The target was phage N-6-adenine-methyltransferase, or possibly one domain of it.

Target sequence: MINKALFSSNRKDWETPQELFNSLNSEFHFTLDAAANQYNHKCSKYYTVEDNGLLQDWSNETVFINPPYGNELKAWVRKAYYQNRIHNNLIVMLLPARTDTKWFHTYINNHAEIRFLKGRIKFVGAKYSAPFPSMVIIFHPQFDSIPEVDPDFAPVSESF

Starting nanobody, numbered sequentially along its chain: QVQLQESGGGLVQAGDSLRLSCAASGRILGTGNMGWFRQAPGKEREFVAASGETDYIADSVKGRFTISRNNAKNTVYLQMNSLKPEDTAVYYCVAEVWYDDDDSGGIGLENYWGQGTQVTVSS

Predicted complex (target, then binder):
């Protein structure tokens, strides 16, 4: 019994702390939670795992996203980038601060406002604060006043 | 990928001490609970000790075994004193590990188990 509880951590979701969401929502007034479930959604309009927010159209929404942080993470970042560029809508993501990744330099750097969070987030239901820093990424309407740059600074091309 | 490496097992006499080590290596962002289970021949695997926000020691070894860790090395230690023949078992390390997914640049949290190290206590 006790050994089950100590080593039963196999988390599939990292639910956003309510105070953090409330702070962002007071600023941005979100209309859509694109990566939610019926028990932990932060907006009245939301997409669940079954809906798959990656397949949905986010036009005419002010979007909040705390995506799954596993192997699909870069797909969520890419979709947010293109939805913002195509539809000129406000999209806010809560992400691990992985500034060393190709998806950060391709889709976020020079394309979005970046806010690095102080401290470590204790996600809802977690035993411990996350062992990684977090950032809030804001794709603003009409952010294209920053010049586009080649997302690959290195001369060697890489696959996504 | 993450691997757990146990060391420090062996054959000892009753009353002796051993120190087991378990190091987590790979693309690791951090660890949660780390600990030890053991399995004697013909018996079910049982909890021995874990270190995390607080330490836990099984009643059967309390007062004889202590647990410690070095977070900078992602390593947990089991100090086993006053060993008895009934402590004879394969000792398995277990850890909750936040890992870095190389292909996606993402982050996961999983439980990992070592291959086990044999401790044999002769009378």
């Amino acid at each position: 019994m006790i050994n089950k509880a100590l080593f039963s951590s196999n988390r599939k979701d990292w639910e956003t702390p309510q105070e953090l969401f409330n702070s962002l929502n007071s600023e941005f007034h979100f209309t859509l939670d694109a990566a939610a479930n019926q028990y932990n959604h932060k907006c009245s309009k939301y997409y669940t795992v079954e809906d798959n927010g990656l397949l949905q159209d986010w036009s005419n929404e002010t979007v909040f996203i705390n995506p799954p942080y596993g192997n699909e993470l870069k797909a969520w970042v890419r979709k947010a980038y293109y939805q913002n560029r195509i539809h000129n809508n406000l999209i806010v993501m809560l992400l691990p601060a992985r500034t060393d990744t190709k998806w950060f330099h391709t889709y976020i750097n020079n394309h979005a406002e970046i806010r690095f969070l102080k401290g470590r987030i204790k996600f809802v239901g977690a035993k411990y604060s996350a062992p990684f820093p977090s950032m809030v990424i804001i794709f603003h309407p009409q952010f294209d006043s920053i010049p586009e740059v080649d997302p690959d600074f290195a001369p060697v091309s890489e696959s996504f | 990928q993450v691997q757990l490496q146990e060391s420090g097992g062996g054959l000892v006499q009753a009353g002796d001490s051993l120190r087991l080590s378990c190091a987590a290596s790979g693309r690791i962002l951090g660890t949660g609970n780390m600990g030890w289970f053991r399995q004697a021949p013909g018996k079910e695997r049982e909890f021995v000790a874990a270190s995390g926000e607080t330490d836990y020691i099984a009643d059967s070894v309390k007062g004889r075994f202590t647990i410690s860790r070095n977070n900078a090395k992602n390593t947990v230690y089991l100090q086993m004193n006053s060993l008895k023949p009934e402590d004879t078992a394969v000792y398995y390390c277990v850890a909750e590990v936040w890992y870095d997914d190389d292909d996606s640049g993402g982050i996961g949290l999983e439980n990992y188990w070592g291959q086990g190290t044999q401790v044999t206590v002769s009378s």

All structures and binding effects described here were predicted by computation, and none was measured.

Trial 1 introduced p.Asn111Ser into the binder's CDR3 and gave a predicted affinity that was conserved. The starting nanobody had no reliable placement on the target, and shortening this polar side chain did not supply one, so there were no contacts to compare. The starting design remained the template, the design on which the next change was made.

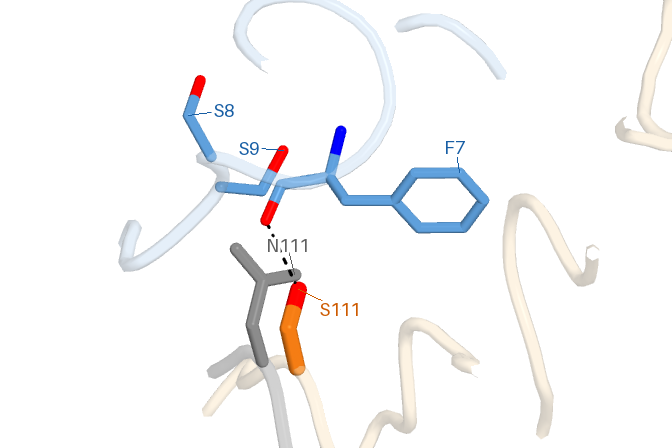
Close-up of p.Asn111Ser with target Phe7, Ser8 and Ser9, showing the old side chain in gray, the new one in orange and target residues in blue. Only one of the repeated predictions is pictured each time, with dashes for its possible hydrogen bonds; a bond that most other predictions lack is treated as absent in the text.

In trial 2, p.Ser104Gly appeared to be neutral for predicted binding. Removing the serine side chain should have made CDR3 more flexible, but the binder's position was as uncertain afterwards as before. The change was not kept.

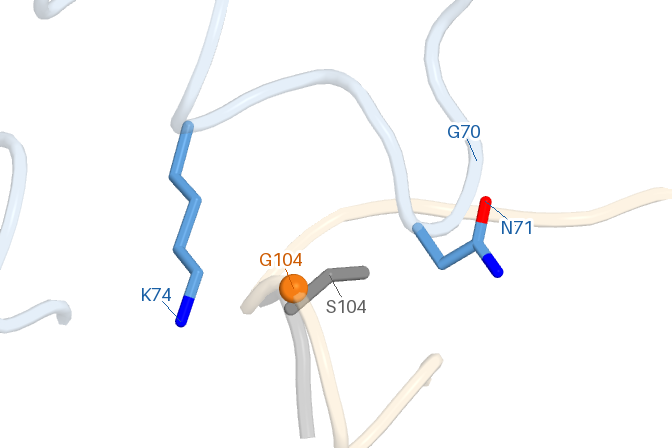
Close-up of p.Ser104Gly with target Gly70, Asn71 and Lys74.

Trial 3 examined p.Gly105His, and the computed result was parity with the template. With neither version convincingly docked, the tie said little about whether a real interface would have room for a ring at this CDR3 position. Gly105 stayed.

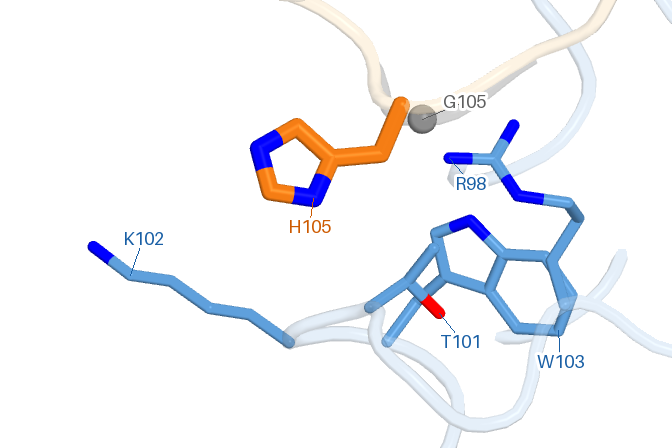
Close-up of p.Gly105His with target Arg98, Thr101, Lys102 and Trp103.

Under p.Ser104Asn, in trial 4, modelled binding was unaffected. An amide offered more ways to form hydrogen bonds than the serine hydroxyl, yet the complex still had no dependable arrangement. The template was unchanged.

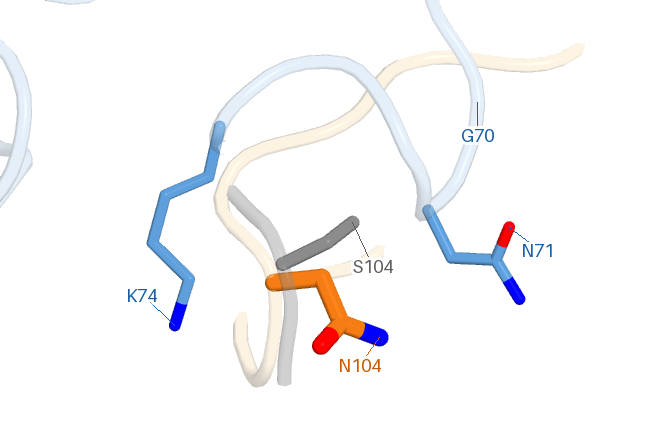
Close-up of p.Ser104Asn with target Gly70, Asn71 and Lys74.

Introduced into CDR1 in trial 5, p.Gly32Asn gave an improved predicted affinity. The binder now took up a definite position, with Asn32 grazing target Ala126, Lys127 and Tyr128. Such light contact hardly explained the gain. One possibility was that replacing a flexible glycine narrowed the shapes available to CDR1 and helped it settle against the target. This variant became the template.

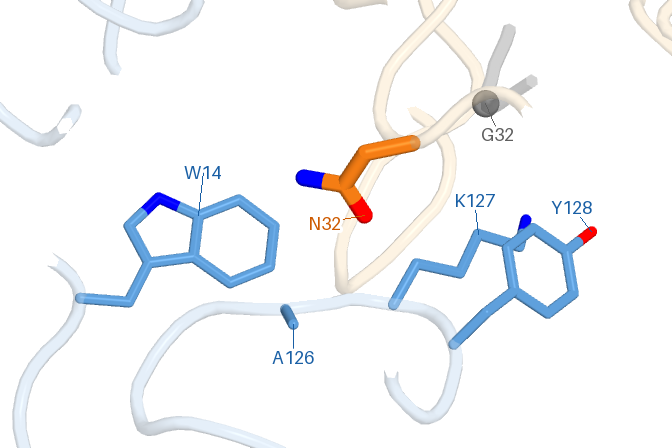
Close-up of p.Gly32Asn with target Trp14, Ala126, Lys127 and Tyr128.

In trial 6, p.Leu109Asn in CDR3 appeared to boost predicted binding. The leucine had rested against target Trp14, and the asparagine preserved that contact while adding a hydrogen bond to the same residue. Further along the loop, the backbone of binder Gly105 gained a hydrogen bond to target Trp103. The benefit may therefore have come partly from the polar side chain and partly from a better seating of CDR3 as a whole. Asn109 was carried forward.

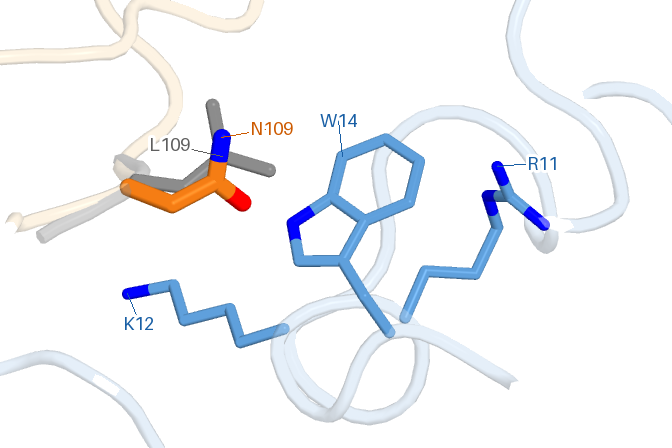
Close-up of p.Leu109Asn with target Arg11, Lys12 and Trp14.

Trial 7 tested p.Gly106Pro, and the result was a large predicted loss relative to the template. The backbone of this CDR3 glycine had been hydrogen-bonded to target Arg98. With proline in its place, the binder could no longer be positioned with any certainty. Proline restricts backbone angles and lacks an amide hydrogen, so it probably prevented the loop from taking the shape that met Arg98. The change was discarded.

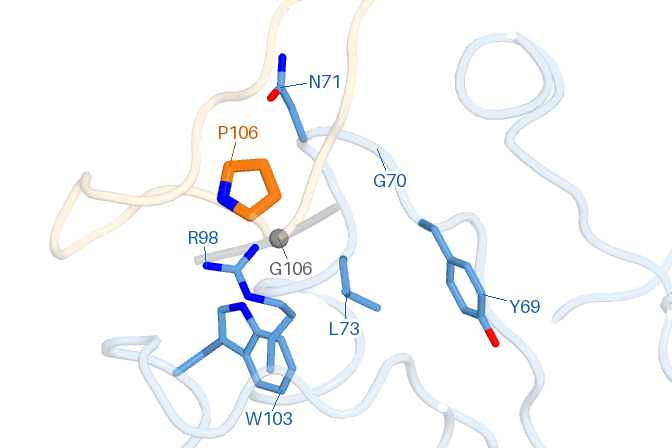
Close-up of p.Gly106Pro with target Tyr69, Gly70, Asn71, Leu73, Arg98 and Trp103.

Under p.Leu29Ile + p.Asn33Asp + p.Gly108Phe, in trial 8, computed binding was better. In CDR1, Ile29 lay against target Pro131 just as the leucine had. Asp33 retained the asparagine's contacts with target Leu6 and Phe7, and added a salt bridge to Lys127, a hydrogen bond to the Phe7 backbone, and both packing and hydrogen bonding with Tyr128. A carboxylate was a natural match for this cluster of a positive charge and hydrogen-bond donors. In CDR3, Phe108 covered target Gly70 and Asn71, where the glycine had only brushed Gly70.

Elsewhere, binder Asn32 settled against target Tyr128 and framework Phe47 against target Leu6. On the other side of the ledger, binder Ser104 left target Asn71, and binder Arg27 approached the similarly charged target Arg98. Asp33 and Phe108 made the most visible additions, but the trial could not divide the credit. All three changes entered the template.

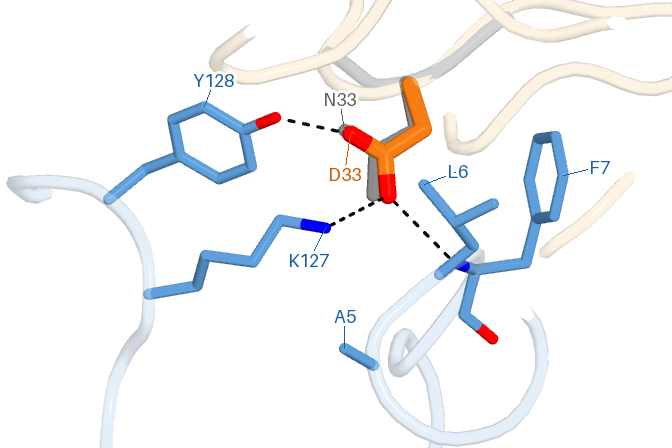
Close-up of p.Asn33Asp with target Ala5, Leu6, Phe7, Lys127 and Tyr128, the old binder being laid onto the new pose.

Introduced together in trial 9, p.Ile29Val + p.Tyr56His + p.Gly106Arg gave a severely compromised predicted affinity. Val29 still met target Pro131, and His56 in CDR2 still met target Leu6. The larger disturbance was in CDR3, where Arg106 leaned on target Gly70 and Asn71 and hydrogen-bonded to the latter, but lacked the glycine's backbone bond to target Arg98. The backbone bonds from binder Gly105 to target Arg98 and from binder Asp103 to target Lys74 also disappeared, although binder Ser104 gained one to target Trp103. A displaced loop was a plausible cause, without clearing the other two changes. None was retained.

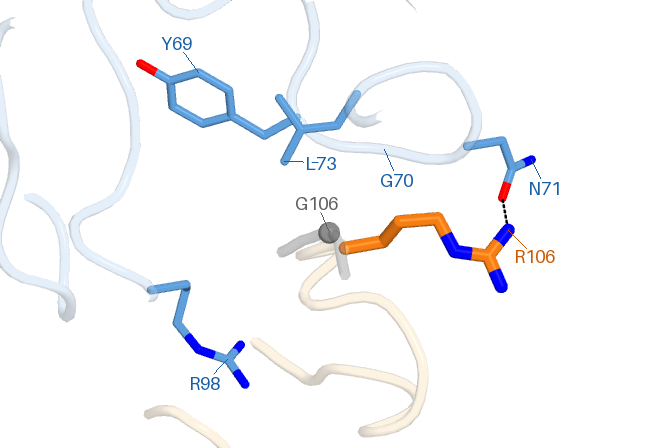
Close-up of p.Gly106Arg with target Tyr69, Gly70, Asn71, Leu73 and Arg98.

In trial 10, p.Ala50Lys + p.Glu96Gly + p.Asn109Trp appeared to compromise predicted binding heavily. The small Ala50 in CDR2 had fitted against target Leu6 and Phe7. Lysine lost the Phe7 contact and brought a positive charge near target Lys127, a poor match for this spot on both size and charge. In CDR3, Gly96 gave up the glutamate's faint contacts with target Phe7 and Ser9. Asn109 by now only skimmed target Ser9, and the tryptophan pressed more fully against it. Lys50 was the most evident suspect, though it was not tested alone, and the template stood.

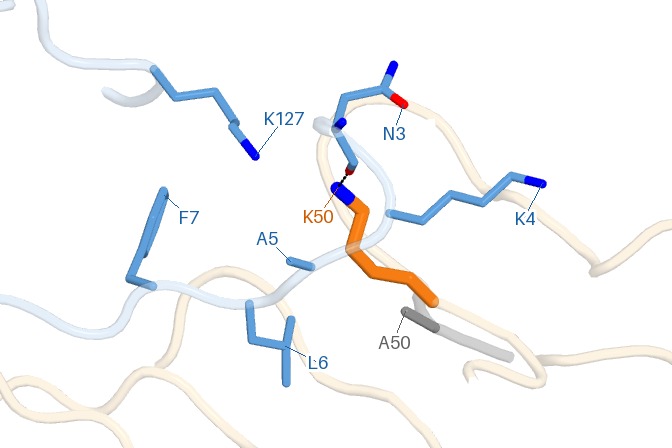
Close-up of p.Ala50Lys with target Asn3, Lys4, Ala5, Leu6, Phe7 and Lys127.

Trial 11 examined p.Asp33Thr + p.Trp98Thr + p.Gly105Arg, for which the computed result was a steep loss, with no trustworthy binding mode remaining. Each change struck a well-connected residue. Threonine at 33 removed the charge that had paired with target Lys127. Threonine at 98 in CDR3 removed the large ring that had lain against target Trp14, Pro131 and Phe132. Arginine at 105 replaced a glycine whose backbone had bonded to target Arg98 and Trp103. Any of these could have been costly, and the set was dropped.

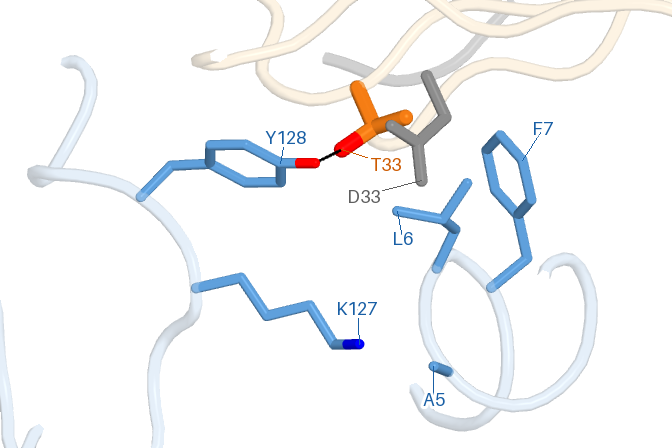
Close-up of p.Asp33Thr with target Ala5, Leu6, Phe7, Lys127 and Tyr128.

Under p.Thr54Lys + p.Asp55Asn, in trial 12, predicted binding was better. Neither CDR2 position held a persistent contact with the target before or after, so the contacts did not explain the result. The pair made the loop more positive and might have altered its shape or its longer-range electrostatics, but that was conjecture. Both changes joined the template.

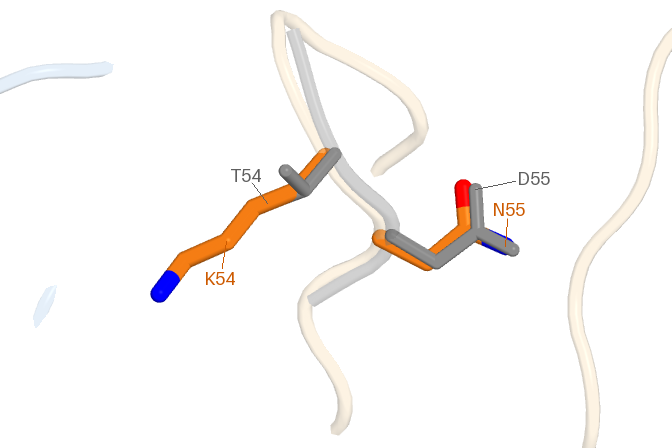
Close-up of p.Thr54Lys + p.Asp55Asn, with no target residue near enough to be drawn.

Introduced into CDR3 in trial 13, p.Asp103Glu + p.Ile107Val + p.Asn109Asp left the modelled affinity conserved. Glu103 lost the aspartate's backbone hydrogen bond to target Lys74 and only grazed that residue and Phe160. Val107 preserved the isoleucine's main-chain pairing with target Tyr69 and its fit against Pro96, Arg98 and Phe132, and also leaned on Tyr69. Asp109 sat more firmly against target Ser9, and binder Arg27 gained a salt bridge to target Asp100. Small gains and losses may have cancelled, and a smaller branched hydrophobic residue seemed adequate at 107. The changes were not adopted.

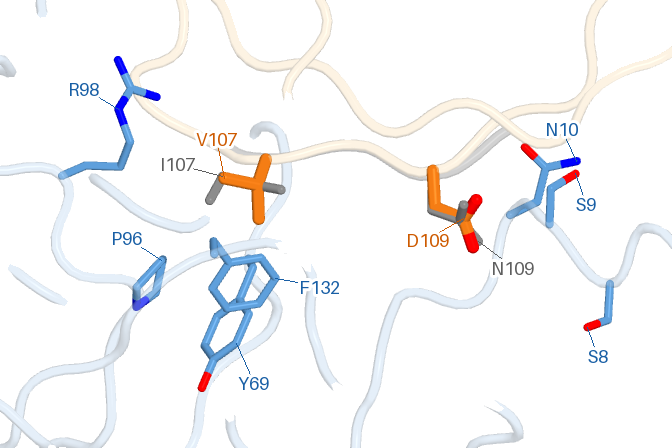
Close-up of p.Ile107Val + p.Asn109Asp with target Ser8, Ser9, Asn10, Tyr69, Pro96, Arg98 and Phe132.

In trial 14, p.Gly106Thr + p.Phe108Gln + p.Asn109Arg appeared to weaken predicted binding sharply. Thr106 contacted target Gly70 and Asn71 but lost the backbone bond to Arg98, much as arginine had at this position. Gln108 exchanged the phenyl ring's coverage of target Gly70 and Asn71 for a hydrogen bond to Asn71, while Arg109 made only glancing contact with target Ser8, Ser9 and Asn10. Binder Asp100 also stopped lying against target Arg98, and binder Gly105 lost its bond to target Trp103. The pattern again suggested a shifted CDR3, although no single change could be blamed. All were set aside.

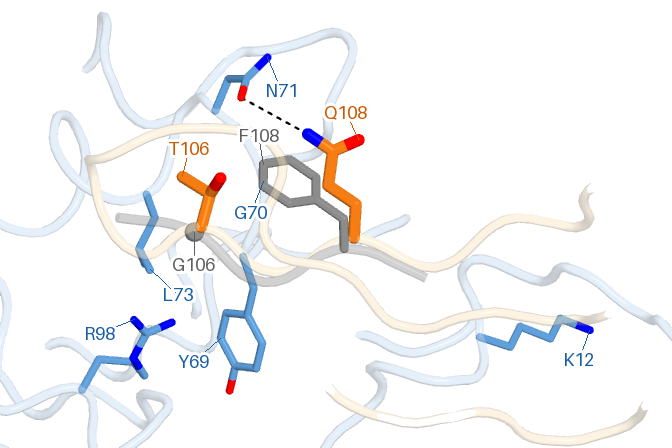
Close-up of p.Gly106Thr + p.Phe108Gln with target Lys12, Tyr69, Gly70, Asn71, Leu73 and Arg98.

Trial 15 tested p.Gly105Ile alone, and the result was a large computed loss relative to the template. Isoleucine kept the backbone hydrogen bond to target Trp103 and added contact with Asn71, but neither it nor binder Gly106 bonded to target Arg98 any longer. Binder Asp102 moved out of its unfavorable proximity to target Asp100, which was evidently not enough to compensate. A bulky side chain probably kept the docked loop from drawing its backbone up to Arg98. The earlier tie with histidine did not contradict this, since that template had no settled interface to lose. Glycine was retained.

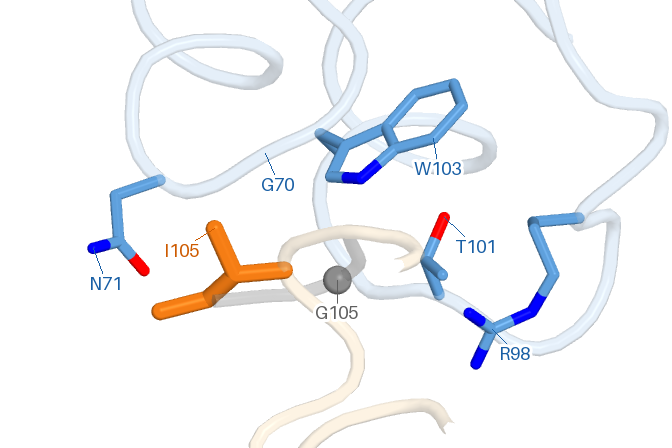
Close-up of p.Gly105Ile with target Gly70, Asn71, Arg98, Thr101 and Trp103.

Under p.Asp33Asn + p.Phe108Ile, in trial 16, predicted binding was much worse. Asn33 still touched target Phe7 and found a hydrogen bond to the Leu6 backbone, but the salt bridge to Lys127 and the hydrogen bonds to Tyr128 and the Phe7 backbone were gone. Ile108 reached target Gly70 but not Asn71, which binder Ser104 contacted instead. Binder Phe47 and Ala50 also came away from target Ile2 and Leu6, respectively. This supported the value of Asp33 and Phe108 as a pair, again without separating them. The template kept both.

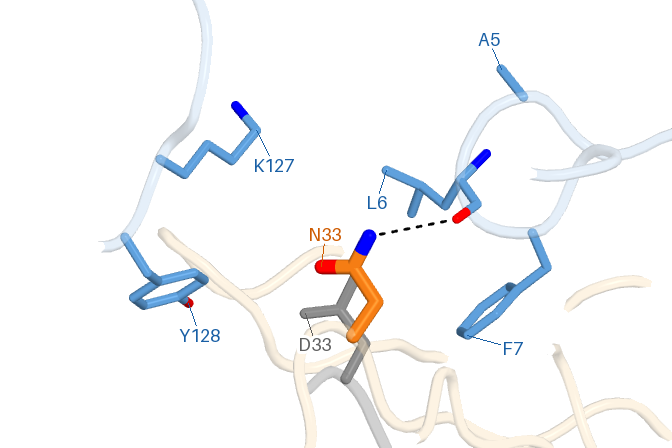
Close-up of p.Asp33Asn with target Ala5, Leu6, Phe7, Lys127 and Tyr128.

Introduced on its own in trial 17, p.Gly105Arg gave a badly compromised predicted affinity. The arginine lay against target Thr101, placed its positive charge near target Arg98, and lost the glycine's backbone bonds to Arg98 and Trp103. Binder Gly106 lost its Arg98 bond too, and a new hydrogen bond from binder Ser104 to target Asn71 did not make up for it. Since uncharged isoleucine had also been very costly, loss of the glycine backbone geometry was the likelier common cause, with repulsion perhaps adding to it. The change was rejected.

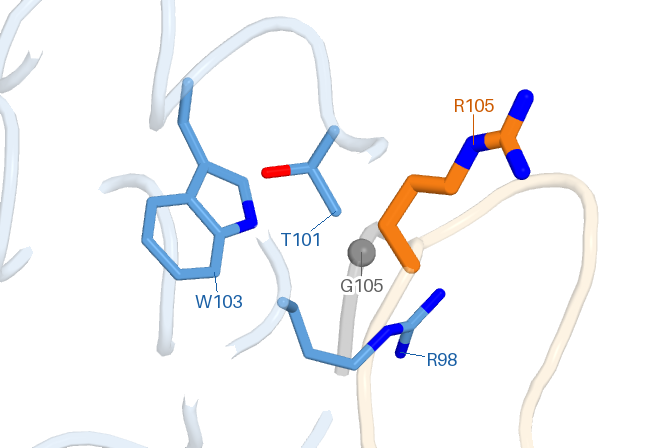
Close-up of p.Gly105Arg with target Arg98, Thr101 and Trp103.

In trial 18, p.Thr31Ile in CDR1 appeared to be neutral for predicted binding. Neither side chain engaged the target consistently, though the surroundings adjusted. Binder Glu53 gained contact with target Tyr128, while binder Ile29 left target Pro131 and binder Asp33 lost its Leu6 contact and its bond to the Phe7 backbone. The tie suggested some latitude in how CDR1 sat. Thr31 was kept.

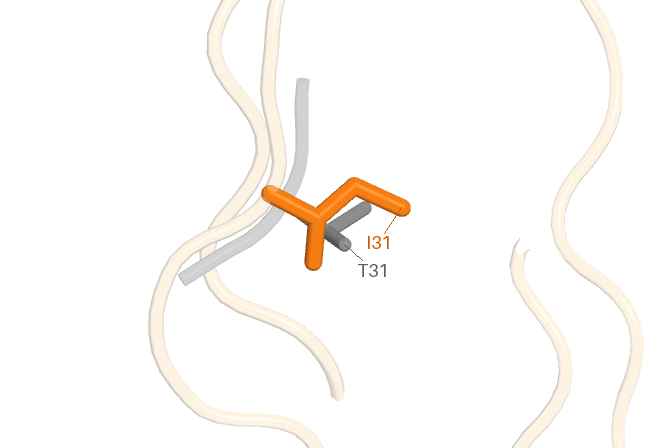
Close-up of p.Thr31Ile, with no target residue near enough to be drawn.

The best design overall was the template established in trial 12, carrying p.Leu29Ile + p.Gly32Asn + p.Asn33Asp + p.Thr54Lys + p.Asp55Asn + p.Gly108Phe + p.Leu109Asn. It was predicted to bind far better than the starting nanobody, and its interface was modelled with confidence.

Final sequence: QVQLQESGGGLVQAGDSLRLSCAASGRIIGTNDMGWFRQAPGKEREFVAASGEKNYIADSVKGRFTISRNNAKNTVYLQMNSLKPEDTAVYYCVAEVWYDDDDSGGIFNENYWGQGTQVTVSS

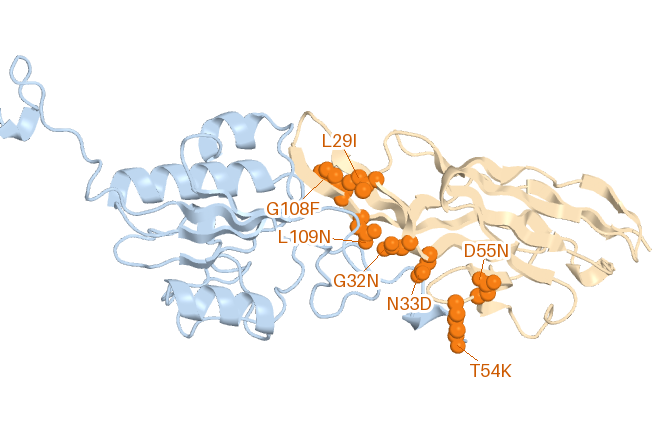
The whole final complex, with the target in pale blue, the binder in pale orange and the side chains that differ from the start as orange spheres.

The predictions favored a binder that brought its CDR3 backbone close to target Arg98 and Trp103, with glycine at binder positions 105 and 106. Around these, the final model placed Asp100 in a salt bridge with target Arg98, a branched hydrophobic residue at 107 against target Pro96, Arg98 and Phe132 with its backbone paired to Tyr69, and Phe108 over target Gly70 and Asn71. Binder Trp98 supplied a broad aromatic surface for target Trp14, Pro131 and Phe132. Asparagine was preferred to leucine at 109, although its Trp14 bond did not persist.

On the other part of the interface, the predictions favored acidic residues facing target Lys127 and Tyr128, provided by binder Asp33 and Glu53, with asparagine rather than glycine at 32. Target Leu6 and Phe7 were met by a largely hydrophobic surface of binder Phe37, Phe47, Ala50, Tyr56 and Val94, with Asn111 bonding to the Phe7 backbone. Several of these roles rested on the modelled contacts alone, and the benefit of Lys54 with Asn55 remained unexplained.

The clearest things to avoid, by these predictions, were bulky side chains at 105 and proline at 106. Combined changes also argued, less directly, against other replacements of Gly106, a lysine at 50 near target Lys127, and giving up the charge at 33 or the aromatic rings at 98 and 108. New side-chain contacts did not rescue any variant that had lost its backbone hold on target Arg98.